# Fitting a minibinder to a helical patch, mutant by mutant

An arginine stands out on one helix of this site, its long, positively charged side chain flanked by a phenylalanine and a valine, with small alanines a turn away. It belongs to our target, the dinitrogenase iron-molybdenum cofactor biosynthesis protein from Thermoplasmata. All structures and outcomes here come from computational prediction, and real binding may differ.

Target sequence: MATESRETEGMGKRVAVSSTGESLESPVDPRFGRCSYFIIFDENKGHRVVRNAGQALGNGAGIQAAQQILDLGVGAVVTGDLGPNAFRVLAAGGVQMFVRCTGTVGSAIEAYRNGELRETATATSPGHHGQGPHGHGPMGR

Starting minibinder, 65 residues: DESGGRIRVPAGKNFSIIFKKIDGRWKVVNDNLEENPDAKELAEFFKKNPKYLEAFIRFLKKQAQ

The binder's first helix sets Asp38, Glu41, Leu42 and Phe45 against the target, and its second contributes Tyr52, Ala55, Phe56, Phe59 and Gln63. From its first strand, the backbone of Pro10 hydrogen-bonds to that target arginine, Arg88. Each mutant is built on and compared with the best design so far, called the reference, which is initially the starting design.

## 1. G12V+F56Y

Q: What does G12V+F56Y do, with one mutation in a loop and one in the second helix?

A: It gives a predicted loss. Binder position 12 has no stable target contact as glycine or valine. Tyr56 lies against the target's Arg88 and Ala92 as Phe56 does, yet the binder docks differently. These contacts do not explain the loss, and either mutation could be responsible.

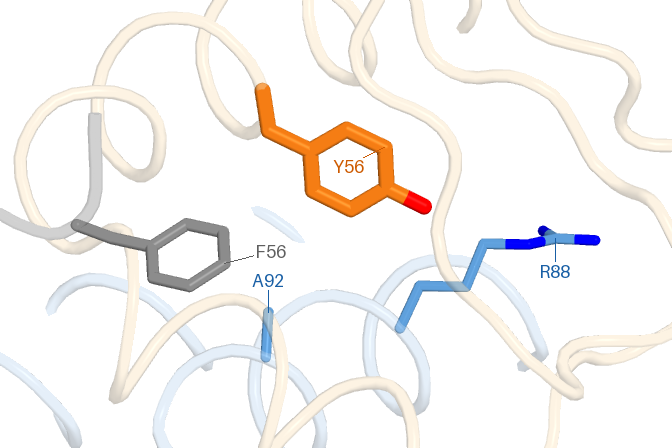
F56Y beside target Arg88 and Ala92, with the old binder laid onto the new pose, the old side chain gray, the new one orange and target residues blue. Throughout, dashed lines are the polar contacts of just the one model drawn; a bond that most other predictions lack is treated as absent in the text.

## 2. L42W

Q: How does L42W, in the first helix, fare?

A: The predicted loss is large. Binder Leu42 sits among the target's Ile63, Asn85 and Arg88, whereas the tryptophan mutant cannot be placed reliably. The double ring is probably too bulky for this space.

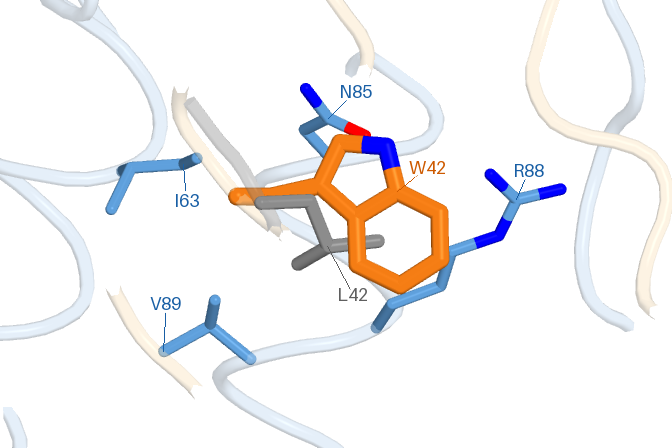
L42W laid onto the earlier pose, with target Ile63, Asn85, Arg88 and Val89.

## 3. F45L+F59W

Q: What happens when F45L+F59W replaces a phenylalanine in each helix?

A: A large predicted loss follows. In the reference, Phe45 rests on the target's Ile63, Gln67 and Val89, and Phe59 on its Phe87 and Ala91. The mutant finds no convincing bound arrangement. Leucine may cover too little surface, tryptophan may need too much room, or both.

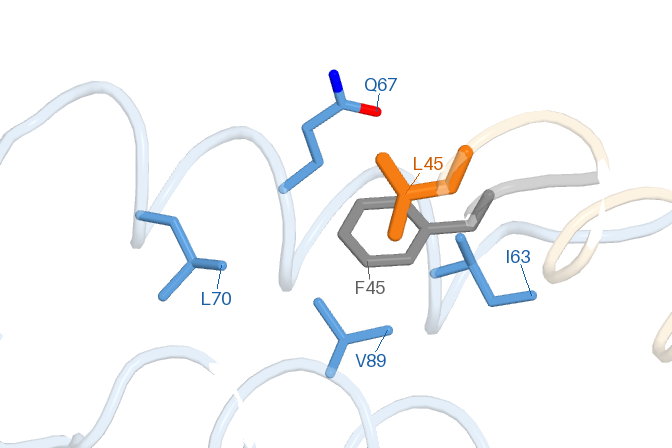
F45L with target Ile63, Gln67, Leu70 and Val89.

## 4. D38N+E41D

Q: What comes of D38N+E41D, which neutralizes one acid in the first helix and shortens another?

A: The result is a predicted loss. Binder Asp38 hydrogen-bonds through its backbone to target Asn85, while Glu41 lies along the target's Asn59 and Gly60 and bonds to the Gly60 backbone. The mutant sits differently, with neither new residue holding a contact. The shorter Asp41 may fall short of that loop, though this pair cannot separate the two effects.

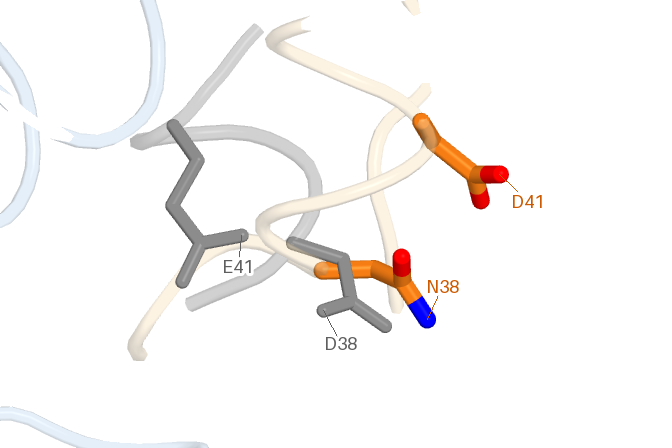
D38N+E41D, with the old binder laid onto the new pose and no target residue near enough to draw.

## 5. L42I

Q: What is the effect of L42I, which swaps leucine for its isomer?

A: It brings a predicted gain, and this mutant becomes the reference. Binder Ile42 meets the same target residues as leucine: Ile63, Asn85 and Arg88. The partners alone therefore do not explain the gain. Isoleucine branches closer to the backbone, which may fit the same greasy volume more snugly among them.

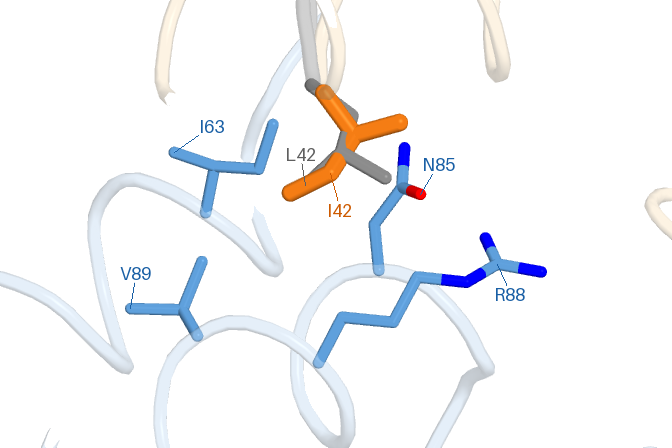
L42I among target Ile63, Asn85, Arg88 and Val89.

## 6. F59Y

Q: How does the second helix respond to F59Y?

A: A loss is predicted. Binder Phe59 touches the target's nonpolar Phe87 and Ala91, but Tyr59 has no lasting contact and the binder adopts another pose. The added hydroxyl may be costly to bury where it has no hydrogen-bond partner.

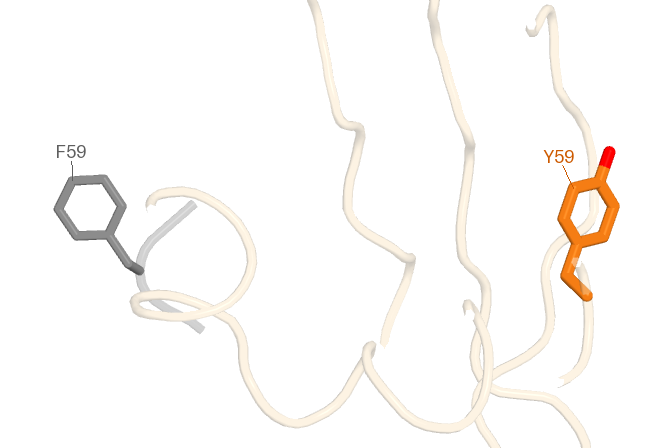
F59Y, with the old binder laid onto the new pose and no target residue within drawing range.

## 7. F56M+Q63F

Q: F56M+Q63F removes one ring from the second helix and adds another. What results?

A: The pair produces a large predicted loss, with no trustworthy placement of the binder. In the reference, Phe56 covers the target's Arg88 and Ala92, while Gln63 only grazes target Ala121. Flexible methionine may be a poor substitute for a flat ring, but Phe63 could also be at fault.

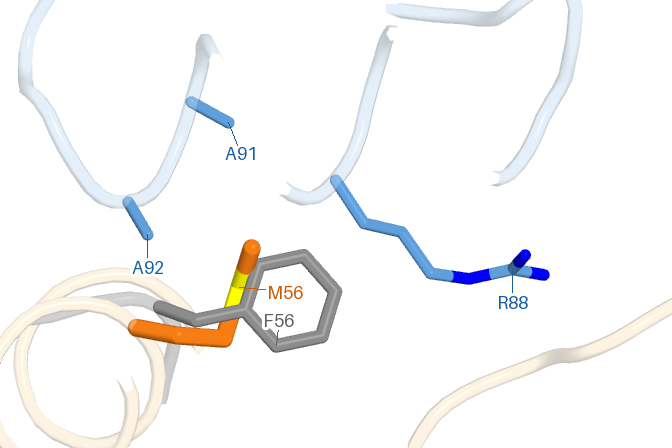
F56M with target Arg88, Ala91 and Ala92.

## 8. F46Q+F56Y

Q: What if F46Q+F56Y makes a position in each helix more polar?

A: This is a large predicted loss. Binder Phe46 merely brushes target Ala92, and Phe56 lies on target Arg88 and Ala92, but the mutant has no reliable docking. Since Phe46 contributes so little directly, it may help hold the binder's helices together. Its effect cannot be separated from that of Tyr56.

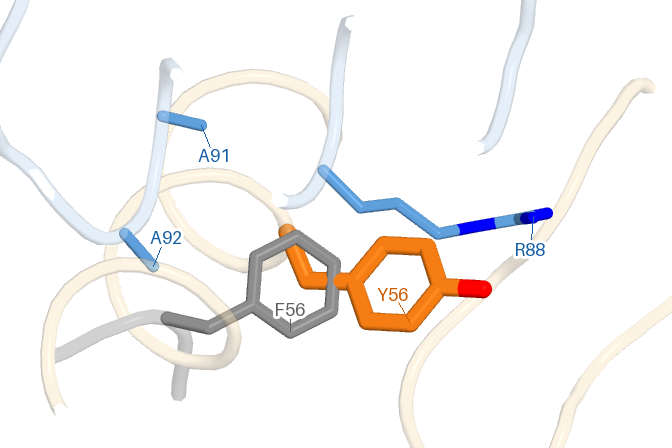
F56Y laid onto the earlier pose, with target Arg88, Ala91 and Ala92.

## 9. I42L+A43L

Q: Where does I42L+A43L, with adjacent leucines in the first helix, lead?

A: It leads to a large predicted loss. Binder Leu42 keeps the target's Ile63 and Arg88 but lets go of Asn85, and position 43 has no stable contact before or after. As the binder shifts, its Glu41 settles against target Gly60 and its Ala55 leaves target Ala92. Undoing L42I probably costs something, and the bulkier Leu43 may add to it.

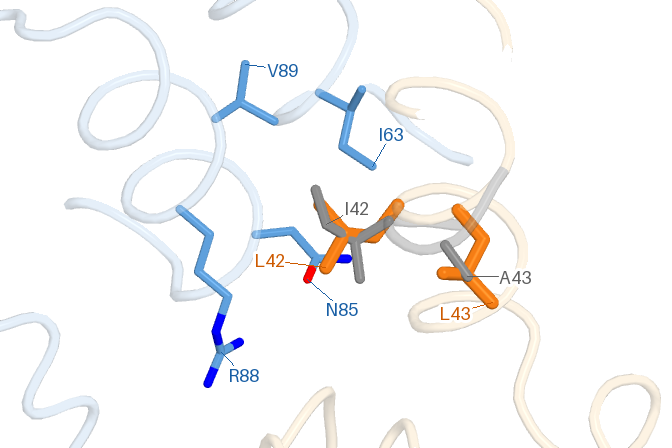
I42L+A43L with target Ile63, Asn85, Arg88 and Val89.

## 10. A11E+F45Y

Q: What does A11E+F45Y do, adding a charge to a loop and a hydroxyl to the first helix?

A: A gain is predicted, and both mutations join Ile42 in the reference. Binder Ala11 scarcely reaches target Arg88, whereas Glu11 forms a salt bridge with it in a shifted pose. Tyr45 retains the ring's packing against the target's Ile63 and Val89 and adds a hydrogen bond to its Gln67. Each new polar group finds a partner, so either or both may account for the gain.

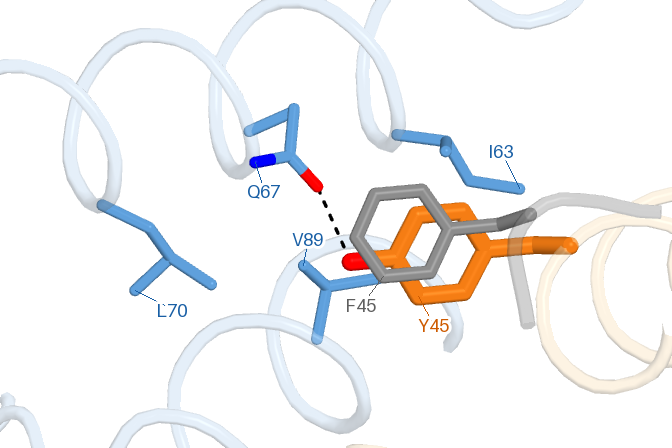
F45Y with target Ile63, Gln67, Leu70 and Val89.

## 11. E41D+I42L

Q: How does E41D+I42L, in the first helix, compare with this new reference?

A: It shows a large predicted loss. Binder Asp41 preserves glutamate's hydrogen bond to the target's Gly60 backbone, but the pose shifts. Leu42 stays on target Asn85 and Arg88 while losing Ile63. A shorter acid and a differently branched neighbor may be unable to satisfy both spots at once.

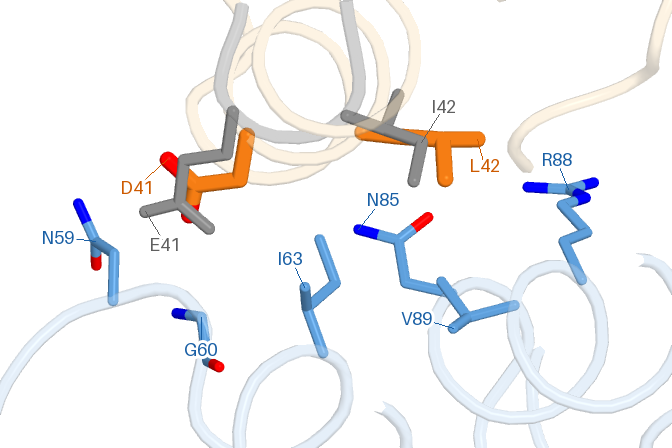
E41D+I42L with target Asn59, Gly60, Ile63, Asn85, Arg88 and Val89.

## 12. R6S+F56W

Q: What about R6S+F56W, which trims a loop residue and enlarges a ring on the second helix?

A: The outcome is a large predicted loss. Binder position 6 has no regular target partner in either form. Trp56 stays on target Arg88 but trades Ala92 for Phe87 and Ala91, the patch that binder Phe59 occupies in the reference. The larger ring may crowd its neighbor, although an effect of Ser6 cannot be excluded.

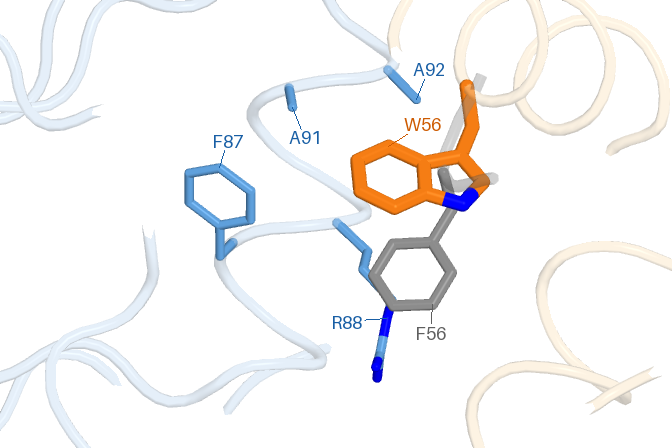
F56W with target Phe87, Arg88, Ala91 and Ala92.

## 13. D38H

Q: What follows when D38H replaces an acid in the first helix with a ring?

A: The prediction is essentially unchanged, and the reference keeps Asp38. Both residues hydrogen-bond to target Asn85 through the binder's backbone, which probably explains why the side chain swap matters so little.

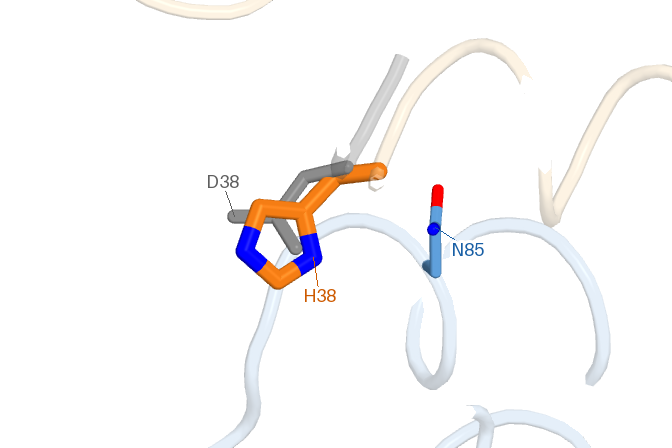
D38H beside target Asn85.

## 14. N32V+I42L

Q: How does N32V+I42L, in a loop and the first helix, turn out?

A: A large loss is predicted. Neither Asn32 nor Val32 of the binder holds on to the target. The binder docks another way, with Leu42 on target Ala91, away from the Ile63, Asn85 and Arg88 cluster that Ile42 occupies. This fits a preference for isoleucine, though Val32 might also disturb its loop.

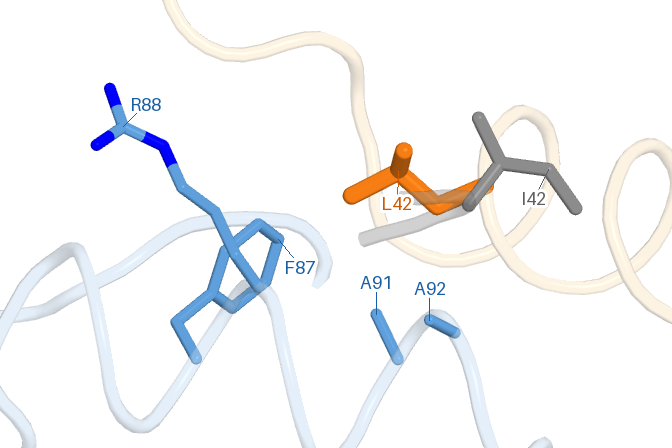
I42L with target Phe87, Arg88, Ala91 and Ala92, the old binder laid onto the new pose.

## 15. G5E+F56Y

Q: What results from G5E+F56Y, pairing a loop glutamate with a second-helix tyrosine?

A: The mutant suffers a large predicted loss. Binder position 5 makes no consistent contact either way. Tyr56 keeps phenylalanine's target partners, Arg88 and Ala92, in a different pose, so the contacts leave the cause open. All three Tyr56 mutants so far lose, which casts suspicion on the hydroxyl, but each carries another mutation.

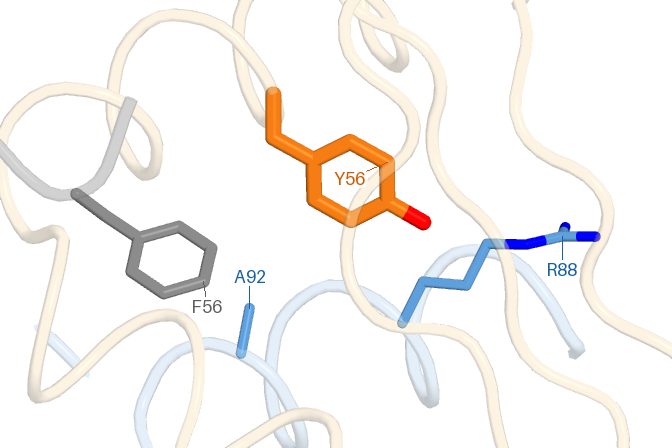
F56Y with target Arg88 and Ala92, the old binder laid onto the new pose.

## 16. E41D

Q: What does E41D do by itself?

A: Alone, it gives a predicted loss. Binder Glu41 hydrogen-bonds to the target's Gly60 backbone, while Asp41 has no stable contact and the binder sits differently. The charge is the same, so length is the likely issue. Aspartate can make this bond, as mutant 11 shows, but perhaps only at a cost to the fit elsewhere.

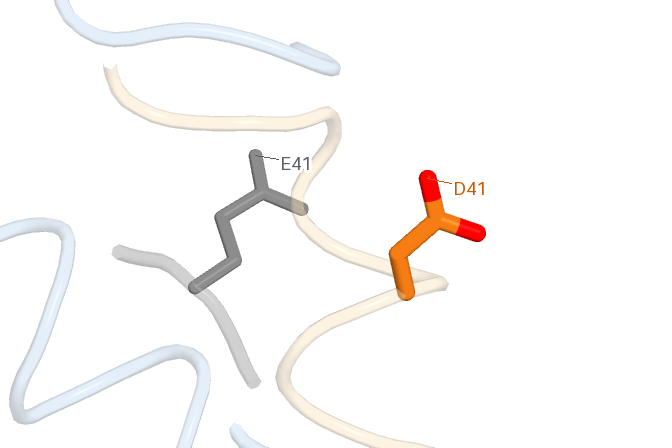
E41D, with the old binder laid onto the new pose and no target residue close enough to show.

## 17. I7S+P10W

Q: What happens when I7S+P10W alters the first strand?

A: The predicted loss is a large one. Binder position 7 lacks a steady target partner as either residue. Trp10 leans on target Arg88 in place of Pro10's backbone hydrogen bond, the pose shifts, and binder Glu11 loses its salt bridge. Rigid proline may position this segment for both interactions, though Ser7 could also loosen the fold.

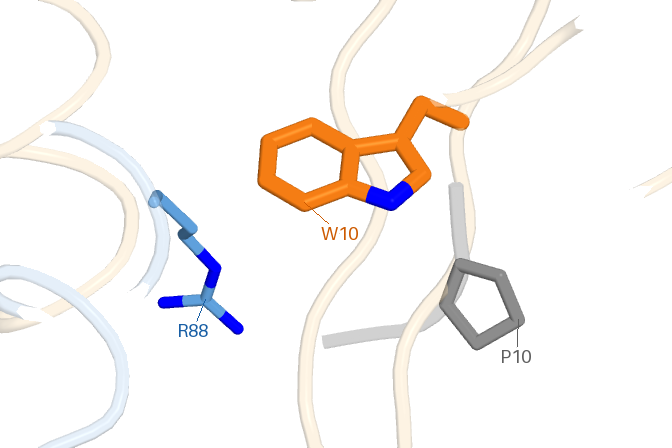
P10W beside target Arg88, with the old binder laid onto the new pose.

## What this target wants

The best design overall is mutant 10, carrying A11E+L42I+F45Y. It represents a large predicted gain over the start, and its interface is modelled with confidence.

Final sequence: DESGGRIRVPEGKNFSIIFKKIDGRWKVVNDNLEENPDAKEIAEYFKKNPKYLEAFIRFLKKQAQ

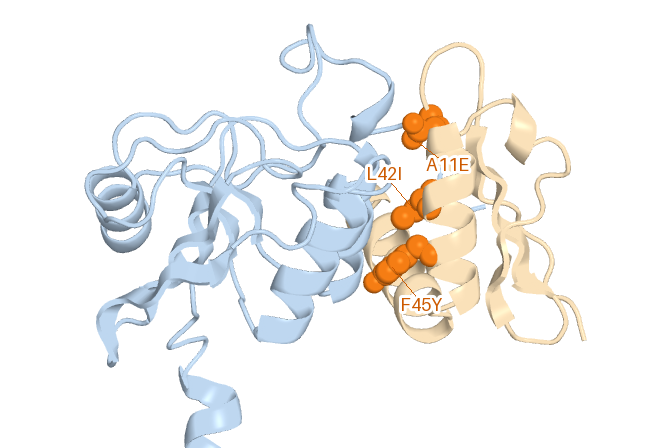
The whole final complex, with the target pale blue, the binder pale orange and side chains that differ from the start as orange spheres.

The predictions favor a binder that surrounds the target's Arg88. The binder's Ile42 and Phe56 pack against it, Pro10 offers a backbone hydrogen bond, and Glu11 supplies the opposite charge.

On the binder's first helix, single mutations support isoleucine over leucine or tryptophan at 42, and glutamate over aspartate at 41, facing the target's Gly60 backbone. Tyr45, favored together with Glu11, covers target Ile63 and Val89 while bonding to Gln67. Binder position 38 works through its backbone and accepts aspartate or histidine.

On the second helix, the predictions favor plain phenylalanines at 56 and 59 over the target's Phe87, Arg88, Ala91 and Ala92, although only position 59 is tested alone. Binder Tyr52 rests on target Leu70 and Ala92, Ala55 also meets target Ala92, and Gln63 bonds to the target's Ala121 backbone.

The changes to avoid, by these predictions, are tryptophan at binder position 42, a shorter acid at 41 and a hydroxyl at 59. Paired mutations also caution against tryptophan at 10 or 59, leucine at 45, and replacing Phe46 or Phe56. Added polar groups look most promising where the target offers them a partner and the existing packing stays intact.